The binder covers a surface of the target, a DUF1249 domain-containing protein, where strands and neighbouring loops present a mixture of hydrophobic, polar and charged side chains. The binder is a nanobody that meets this surface with its three complementarity-determining regions (CDRs) and part of its framework. All structures and outcomes here are computed, and none rests on a measurement.

Target sequence: MSAVLDSRQALLPGRFGFLMGLYAENYHRLVRLFAPQELPPGFYLSSVDDGLDVRLQVQERHPYTLELELTYNFVDAHTGQPSPSAQLRMYTDAHVAEALHCHPGRHLWQVLGPFPPAHTVLQHRLRMNGFLSRWLEYLAEQGHSKGTLERLEDHQSPDEALQEPPNEPL

Starting binder: ELQLVESGGGLVQAGGSLTVSCAASGFTEDYHSDGWSRQAPGKERELVAVIKVKGSTIYEDTVKGRFTISRDNAKNTLYLQMNSLKPEDTAMYYCARLDIYGPMPVYWGQGTQVTVSG

Predicted structure:
């Protein structure tokens, strides 16, 4: 199942094949960085000497997938928002990971409108997952690892559960 | 209601010192990062100092050694002690808080003006 898109797609060059390669690369980078597939649901914080903390949230686990959020744990001076930030899905049977959206609140439909052409969707996904690839590499270069990751204490919070936007894009 | 309210700004001579404060109310989380940003006229907002969840601090290069961020969780108050002030430190100073659980919204105060004359 390592070839989630089957072997015919693994042989096709082009933009779609490059996207499949990014998905596989991002999976391996996530495994090497924090190994989220081994973590129970919860909030995790990674600290290094001269950088902002990185927050990892393991949101949902299913037999072959898990949902994650990865973000810097303070503001970007230029935007005033936590940035970068990414909502991720890992497919543990297929060894691929994808960024579902990057930057707070930037779903596909918010960026491209409700009915974008297919080539525009592919281009947007290439940008997001290319950014994720560079960001994961940067975090590793800065010294983030499973060894710097700490699980935060569980806390009881009235109905503060993360709320997904309605009508999630494709 | 969740609020951050800055205070303590004012006019100060170059080389002088000033402390600005940020009072937080309505927050229930113990796990948060806090920080100060500033915006001078005609410039973009820039991050000045951050106190991280576990208490370590980060400073922008031009304020290292002159500014000290601290917080008192019992009083729910953030401080920025500014020493050896320069005219280029003149700006509106904003505090910010990021709670770590749930959606990670950033909370901002209204700002307090610091003016350094020289």
């Amino acid at each position: 199942m390592s070839a989630v898109l089957d072997s015919r797609q693994a042989l096709l060059p082009g933009r779609f094949g490059f996207l499949m390669g990014l998905y596989a690369e991002n999976y391996h980078r996530l495994v090497r960085l924090f190994a989220p597939q081994e973590l129970p649901p919860g909030f995790y914080l990674s600290s290094v000497d001269d950088g902002l903390d990185v927050r990892l949230q393991v949101q949902e686990r299913h037999p072959y997938t898990l949902e994650l959020e990865l973000t810097y744990n303070f503001v970007d001076a230029h935007t005033g928002q936590p940035s970068p930030s990414a909502q991720l899905r890992m497919y543990t049977d297929a060894h691929v990971a994808e960024a579902l959206h990057c930057h707070p609140g930037r779903h596909l439909w918010q960026v491209l409108g409700p009915f974008p052409p297919a080539h525009t969707v592919l281009q947007h996904r290439l940008r997001m997952n290319g950014f994720l690839s560079r960001w994961l590499e940067y975090l590793a270069e800065q010294g983030h690892s499973k060894g710097t990751l700490e699980r935060l204490e569980d806390h009881q919070s009235p109905d503060e559960a993360l709320q997904e936007p309605p009508n999630e894009p494709l | 209601e969740l609020q951050l309210v800055e205070s303590g700004g004012g006019l100060v001579q170059a080389g002088g010192s000033l402390t600005v404060s940020c009072a937080a109310s309505g927050f229930t989380e113990d796990y948060h990062s806090d920080g100060w940003s500033r915006q001078a006229p005609g410039k973009e907002r820039e991050l000045v100092a951050v106190i991280k969840v576990k208490g370590s601090t980060i400073y922008e290069d031009t304020v290292k050694g002159r500014f000290t961020i601290s917080r008192d969780n019992a009083k729910n108050t953030l401080y920025l002690q500014m020493n050896s002030l320069k005219p280029e430190d003149t700006a509106m100073y904003y505090c910010a808080r990021l709670d770590i659980y749930g959606p990670m919204p950033v909370y901002w105060g209204q700002g307090t003006q610091v003016t350094v004359s020289g």

Numbering is sequential along each chain and follows no antibody scheme. Each design is made from, and compared with, the best so far, called the incumbent.

## Design 1: position 102

The binder takes arginine in place of Gly102, a CDR3 residue whose backbone hydrogen-bonds to target Arg55. The predicted effect on affinity is beneficial, and this design becomes the incumbent.

Arg102 finds no lasting partner. Binder Leu98 gains target Pro82, while binder Met104 trades target Arg55 and Thr71 for Gln81. The benefit may come from this repacking of the loop, since the arginine's own contacts do not explain it.

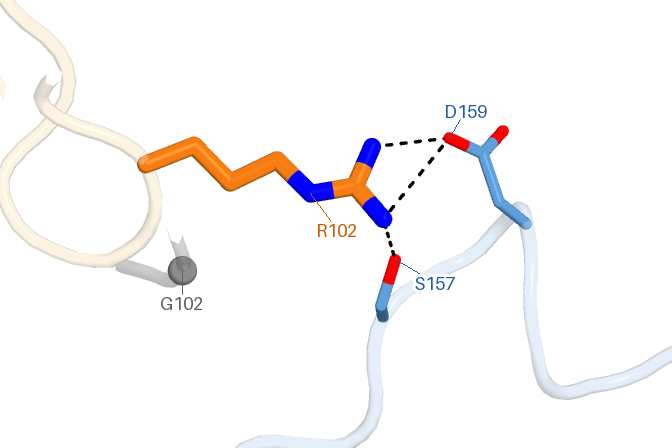
Arginine (orange) in place of Gly102 (gray), with target Ser157 and Asp159 (blue) and the old binder overlaid on the new pose. Only one of the repeated predictions is pictured each time, with dashes for its possible hydrogen bonds; the text follows the consensus of the predictions, so the two can differ.

## Design 2: position 52

CDR2 receives phenylalanine in place of Lys52. The lysine forms a salt bridge with target Asp53, lies against target Leu52 and hydrogen-bonds to the target backbone at Val48 and Gly51. The mutation yields a binder predicted to grip far less firmly than the incumbent, and it is discarded.

No reliable binding geometry emerges. Phenylalanine has neither a charge nor a side-chain hydrogen-bond donor, so it probably leaves this polar site unsatisfied.

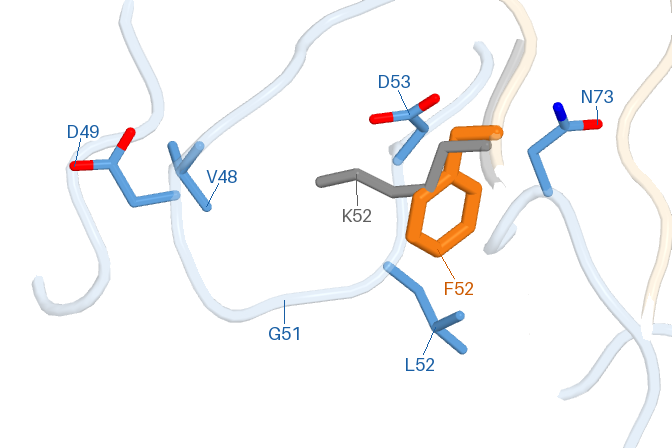
Phenylalanine in place of Lys52, overlaid on the earlier pose near target Val48, Gly51 and Asp53.

## Design 3: positions 31, 58 and 100

This design has methionine in place of Tyr31, glycine in place of Ile58 and threonine in place of Ile100. Tyr31 grazes target Leu152 and Glu153, Ile58 rests on target Gly51 and Leu52, and Ile100 contacts target Leu45, Arg55, Asn73 and Leu152. The variant is dropped, as it is predicted to bind far worse.

The binder cannot be placed with confidence. Loss of hydrophobic bulk at both isoleucines is a plausible cause, but the mutations cannot be judged separately.

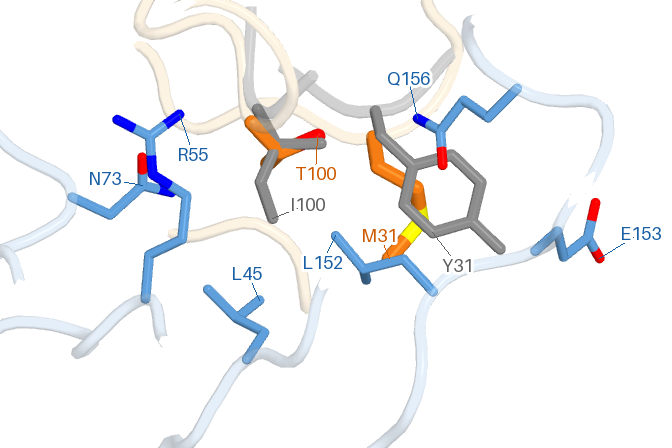
Threonine in place of Ile100 and methionine in place of Tyr31, with target Leu45, Arg55, Asn73 and Leu152.

## Design 4: position 105

The binder is altered by arginine in place of Pro105, a CDR3 residue without a stable target contact. Its modelled grip stays about as it was, and the incumbent stands.

Arg105 brushes target Glu160, Gln163 and Glu164. Binder Arg45 gains target Pro169, and binder Met104 loses target Gln81. The new contacts, near the end of the target chain, may be too peripheral to matter.

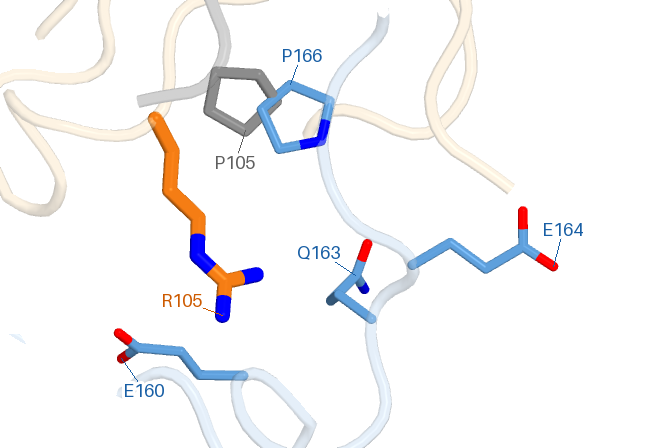
Arginine in place of Pro105, with target Glu160, Gln163 and Glu164.

## Design 5: positions 30, 102 and 105

The mutations are lysine in place of Asp30 in CDR1, glycine in place of Arg102 and arginine in place of Pro105. None of the outgoing residues holds a steady contact. The computed effect on affinity is beneficial, and all three are carried forward.

Gly102 recovers its backbone hydrogen bond to target Arg55, Lys30 lightly touches target Glu153, and Arg105 has no persistent partner. Binder Tyr31 gains a hydrogen bond to the backbone of target Glu153, while binder Ser33 stops bonding to target Asn73. A positive charge near Glu153 may help, although its contribution is not isolated.

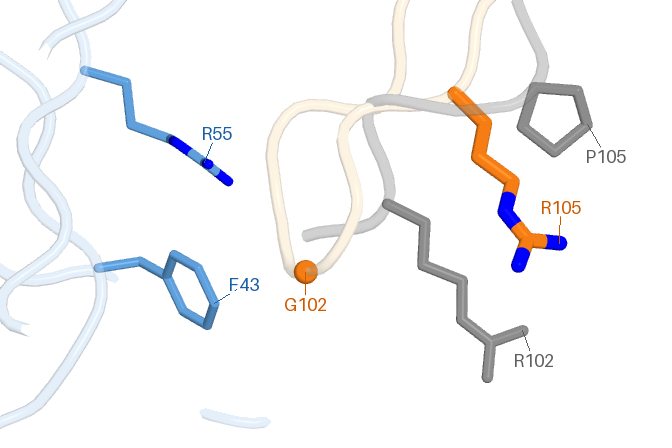
Glycine in place of Arg102 and arginine in place of Pro105, with target Phe43 and Arg55 and the old binder overlaid on the new pose.

## Design 6: positions 50, 102 and 104

The binder takes tyrosine in place of Val50, proline in place of Gly102 and isoleucine in place of Met104. Val50, in CDR2, has no lasting contact in the incumbent. Gly102 bonds to target Arg55, and Met104 lies across target Arg55, Thr71 and Pro82. The mutations yield a binder expected to grip less firmly, and none is kept.

Tyr50 engages target Asn73 and Phe74, and Pro102 rests on target Phe43 and Arg55. However, the backbone bond at position 102 is gone, Ile104 misses target Thr71, and binder Tyr101 leaves target Leu152, Glu153 and Asp154. These CDR3 losses may outweigh the gains.

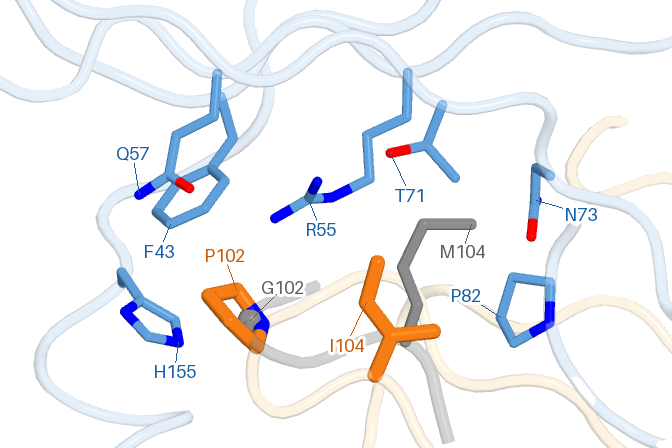
Isoleucine in place of Met104 and proline in place of Gly102, with target Phe43, Arg55, Thr71 and Pro82.

## Design 7: positions 102, 104 and 105

CDR3 receives arginine in place of Gly102, isoleucine in place of Met104 and lysine in place of Arg105. Gly102 and Met104 both contact target Arg55, whereas Arg105 is unengaged. The variant is predicted to bind worse and is dropped.

The pose shifts, with Arg102 reaching target Ala161 and Leu162, Ile104 only skimming target Pro82, and Lys105 grazing target Glu164. Binder Tyr101 again loses target Leu152 and Glu153. The new contacts seem a poor exchange for those around target Arg55.

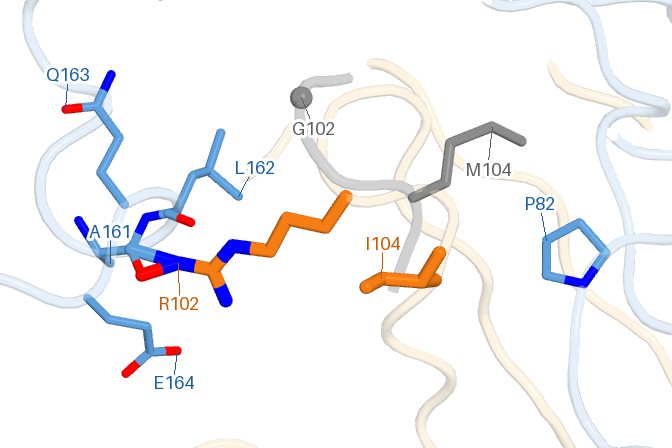
Isoleucine in place of Met104 and arginine in place of Gly102, with target Pro82, Ala161 and Leu162 and the old binder overlaid on the new pose.

## Design 8: position 104

The binder is altered by tyrosine in place of Met104, which spans target Arg55, Thr71 and Pro82. Its predicted grip is thereby loosened, so methionine stays.

Tyr104 keeps target Arg55 and Pro82 and hydrogen-bonds to target Ser85, but loses Thr71. The binder moves, and its Tyr101 parts from target Leu152 and Glu153. A rigid ring probably fits this site less well than flexible methionine.

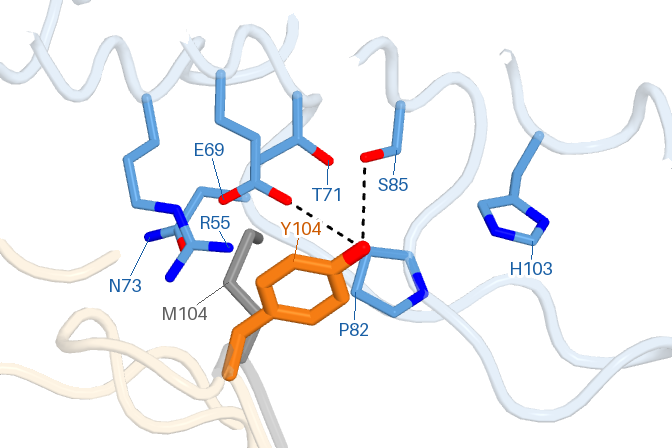
Tyrosine in place of Met104, with target Arg55, Thr71, Pro82 and Ser85.

## Design 9: position 98

The mutation is tyrosine in place of Leu98, a CDR3 residue seated against target Asn73 and Val75. The predicted effect on affinity is strongly detrimental, and leucine is retained.

Tyr98 keeps only target Val75, and binder Tyr101 exchanges target Glu153 and Asp154 for His155. The larger, more polar side chain may disturb how the loop sits.

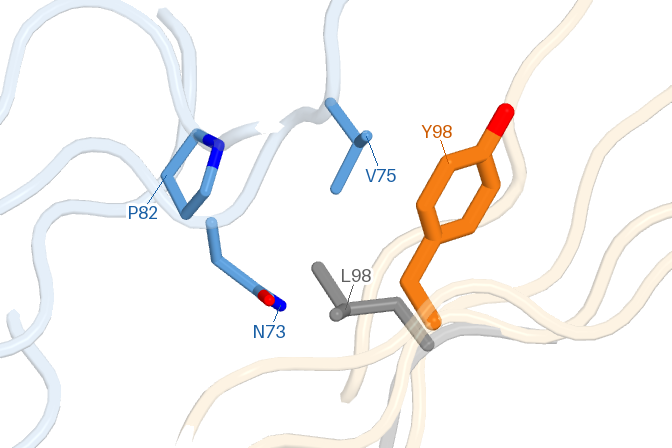
Tyrosine in place of Leu98, with target Asn73, Val75 and Pro82.

## Design 10: position 102

Arginine in place of Gly102, whose backbone bonds to target Arg55, now appears in a binder carrying Lys30 and Arg105. It yields a design computed to grip less firmly than the incumbent, and glycine stays.

Arg102 makes only glancing contact with target Ala161. The pose changes, and binder Tyr101 loses target Leu152, Glu153 and Asp154. Because the same mutation is favorable in Design 1, its effect appears to depend on context, perhaps on whether proline or arginine at position 105 shapes the loop.

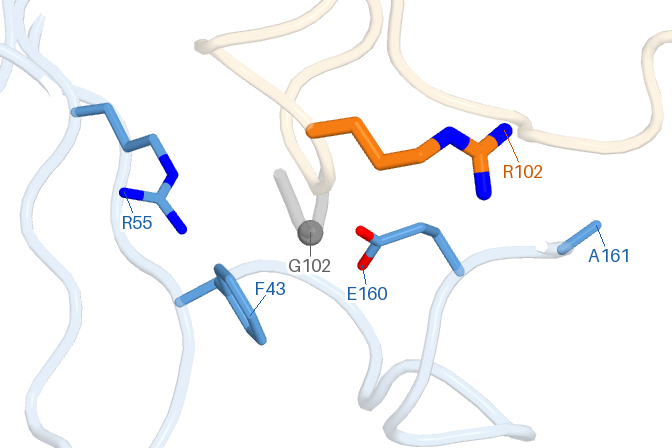
Arginine in place of Gly102, with target Phe43, Arg55 and Ala161.

## Design 11: position 104

This design has tryptophan in place of Met104, the residue covering target Arg55, Thr71 and Pro82. The variant is dropped, with far worse predicted binding.

Trp104 contacts target Thr71, Ser85 and His103 but gives up Arg55 and Pro82, and binder Tyr101 loses target Leu152 and Asp154. As with tyrosine, the ring is probably too bulky to lie where methionine does.

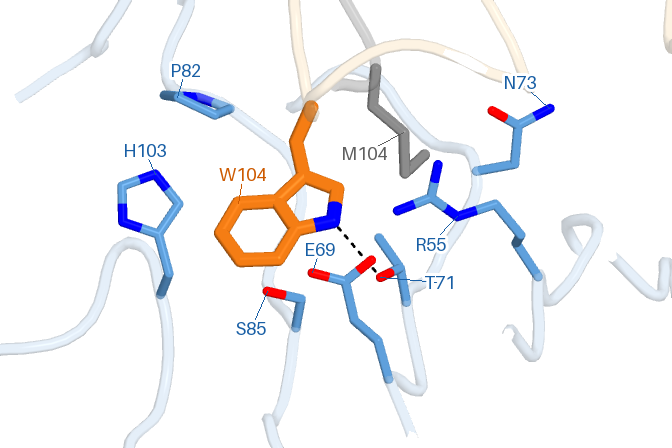
Tryptophan in place of Met104, with target Arg55, Thr71, Ser85 and His103.

## Design 12: position 56

The binder is altered by glycine in place of Ser56, a CDR2 residue with no persistent target contact. Its modelled grip is thereby tightened, and this design becomes the incumbent.

Gly56 has no stable partner either, so contacts do not explain the gain. Glycine allows unusual backbone angles and may relax the CDR2 turn.

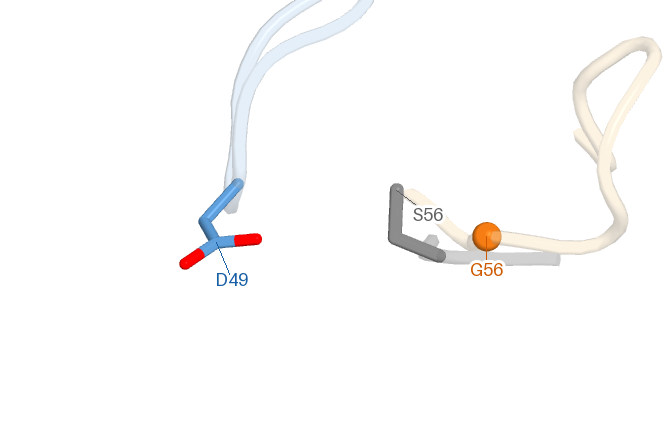
Glycine in place of Ser56, with target Asp49.

## Design 13: positions 31, 54 and 100

The binder takes asparagine in place of Tyr31, tyrosine in place of Lys54 and glutamate in place of Ile100. Tyr31 engages target Leu152 and Glu153, Lys54 forms a salt bridge with target Glu150, and Ile100 holds target Arg55. The expected effect on affinity is strongly detrimental, and the incumbent stands.

Asn31 preserves the tyrosine's contacts. Tyr54 meets target Leu45 and Ser47 but reduces the salt bridge to a hydrogen bond. Glu100 bonds to target Arg55 and Asn73, yet brings its negative charge close to target Asp53. Repulsion and the lost charge pair may both contribute.

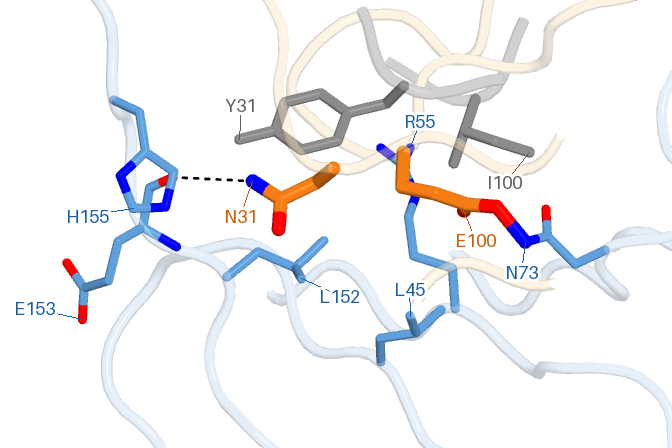
Glutamate in place of Ile100 and asparagine in place of Tyr31, with target Arg55, Asn73, Leu152 and Glu153.

## Design 14: position 31

CDR1 receives leucine in place of Tyr31, which leans on target Leu152 and hydrogen-bonds to the backbone of target Glu153. The mutation yields a binder predicted to grip far less firmly, and it is discarded.

Leu31 holds neither contact, the pose shifts, and binder Ile100 no longer packs against target Arg55. Leucine presumably lacks the reach and the polar tip that suit this site.

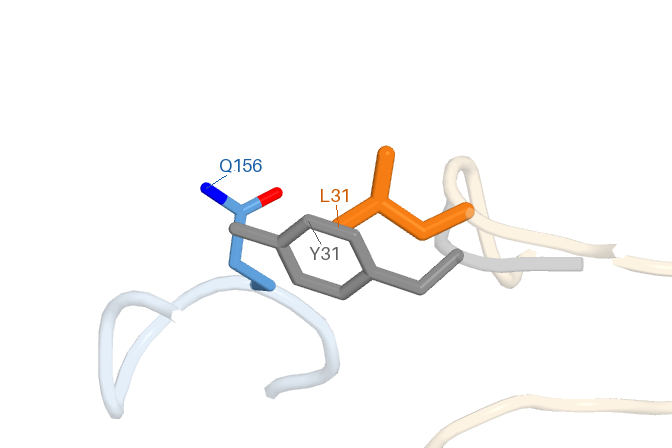
Leucine in place of Tyr31, with target Gln156 and the old binder overlaid on the new pose.

## Design 15: positions 52, 100 and 101

This design has methionine in place of Lys52, alanine in place of Ile100 and lysine in place of Tyr101. Lys52 bonds to target Val48, Gly51 and Asp53, Ile100 sits on target Arg55, and Tyr101 covers target Phe43, Leu152 and Glu153. The variant is computed to bind far worse and is dropped.

In a shifted pose, Met52 touches target Gly51, Leu52 and Asp53 without polar bonds. Ala100 keeps only its backbone bond to target Arg55, while Lys101 still reaches the tyrosine's partners. The losses at positions 52 and 100 are plausible causes, but no mutation is isolated.

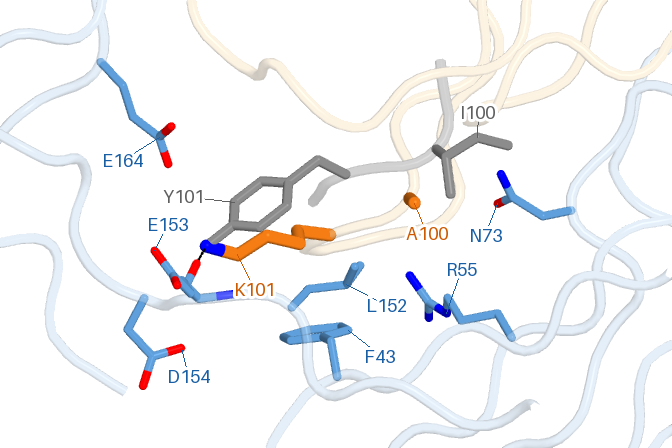
Lysine in place of Tyr101 and alanine in place of Ile100, with target Phe43, Arg55, Leu152 and Glu153.

## Design 16: position 52

The binder is altered by threonine in place of Lys52, the partner of target Asp53 and of the target backbone at Val48 and Gly51. Its predicted grip is thereby loosened, so lysine stays.

Thr52 touches target Asp53 without the salt bridge or backbone bonds, although binder Glu44 gains a hydrogen bond to target His78. The penalty is smaller than with phenylalanine, perhaps because a small polar residue is easier to accommodate.

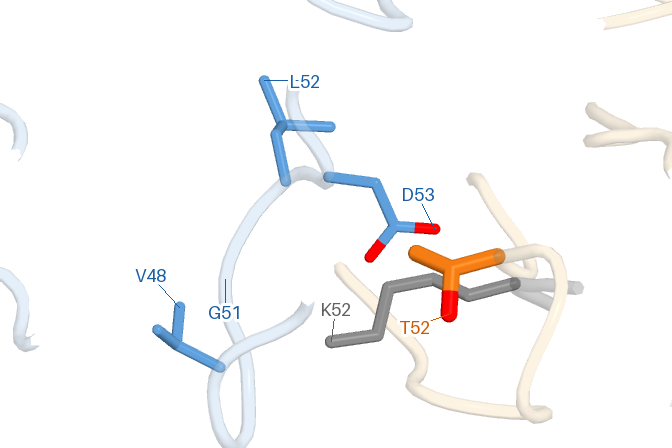
Threonine in place of Lys52, with target Val48, Gly51, Leu52 and Asp53.

## The best design and what the target favors

Design 12 is the best overall, with a confidently modelled interface and far better predicted binding than the start. It carries lysine in place of Asp30, glycine in place of Ser56 and arginine in place of Pro105. In this complex, Lys30 forms a salt bridge with target Glu153 and rests against target His155.

Final binder: ELQLVESGGGLVQAGGSLTVSCAASGFTEKYHSDGWSRQAPGKERELVAVIKVKGGTIYEDTVKGRFTISRDNAKNTLYLQMNSLKPEDTAMYYCARLDIYGPMRVYWGQGTQVTVSG

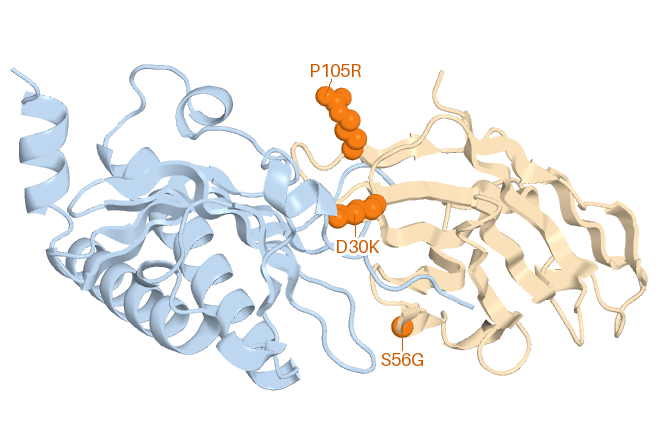
The whole final complex, with the target pale blue, the binder pale orange and the side chains that differ from the start as orange spheres.

The predictions favor a binder that meets the target's acidic residues with positive charge. The clearest case is binder Lys52, which pairs with target Asp53 and bonds to the nearby backbone. Binder Lys30 and Lys54 fit the same pattern, although they are varied only alongside other mutations. Binder position 31 favors tyrosine, which combines packing on target Leu152 with a hydrogen bond to the target backbone.

In CDR3, the predictions favor non-aromatic hydrophobic side chains: Leu98 against target Asn73 and Val75, and flexible Met104 across target Arg55, Thr71 and Pro82. Support for binder Ile100 and Tyr101 is less direct, though many poorer designs loosen Tyr101 from target Leu152 or Glu153. Glycine is preferred at binder position 56, and at 102 once Lys30 and Arg105 are present.

The binder changes that the predictions disfavor are aromatic rings at 52, 98 or 104, loss of the charge at 52, leucine at 31 and, more tentatively, a small or acidic residue at 100.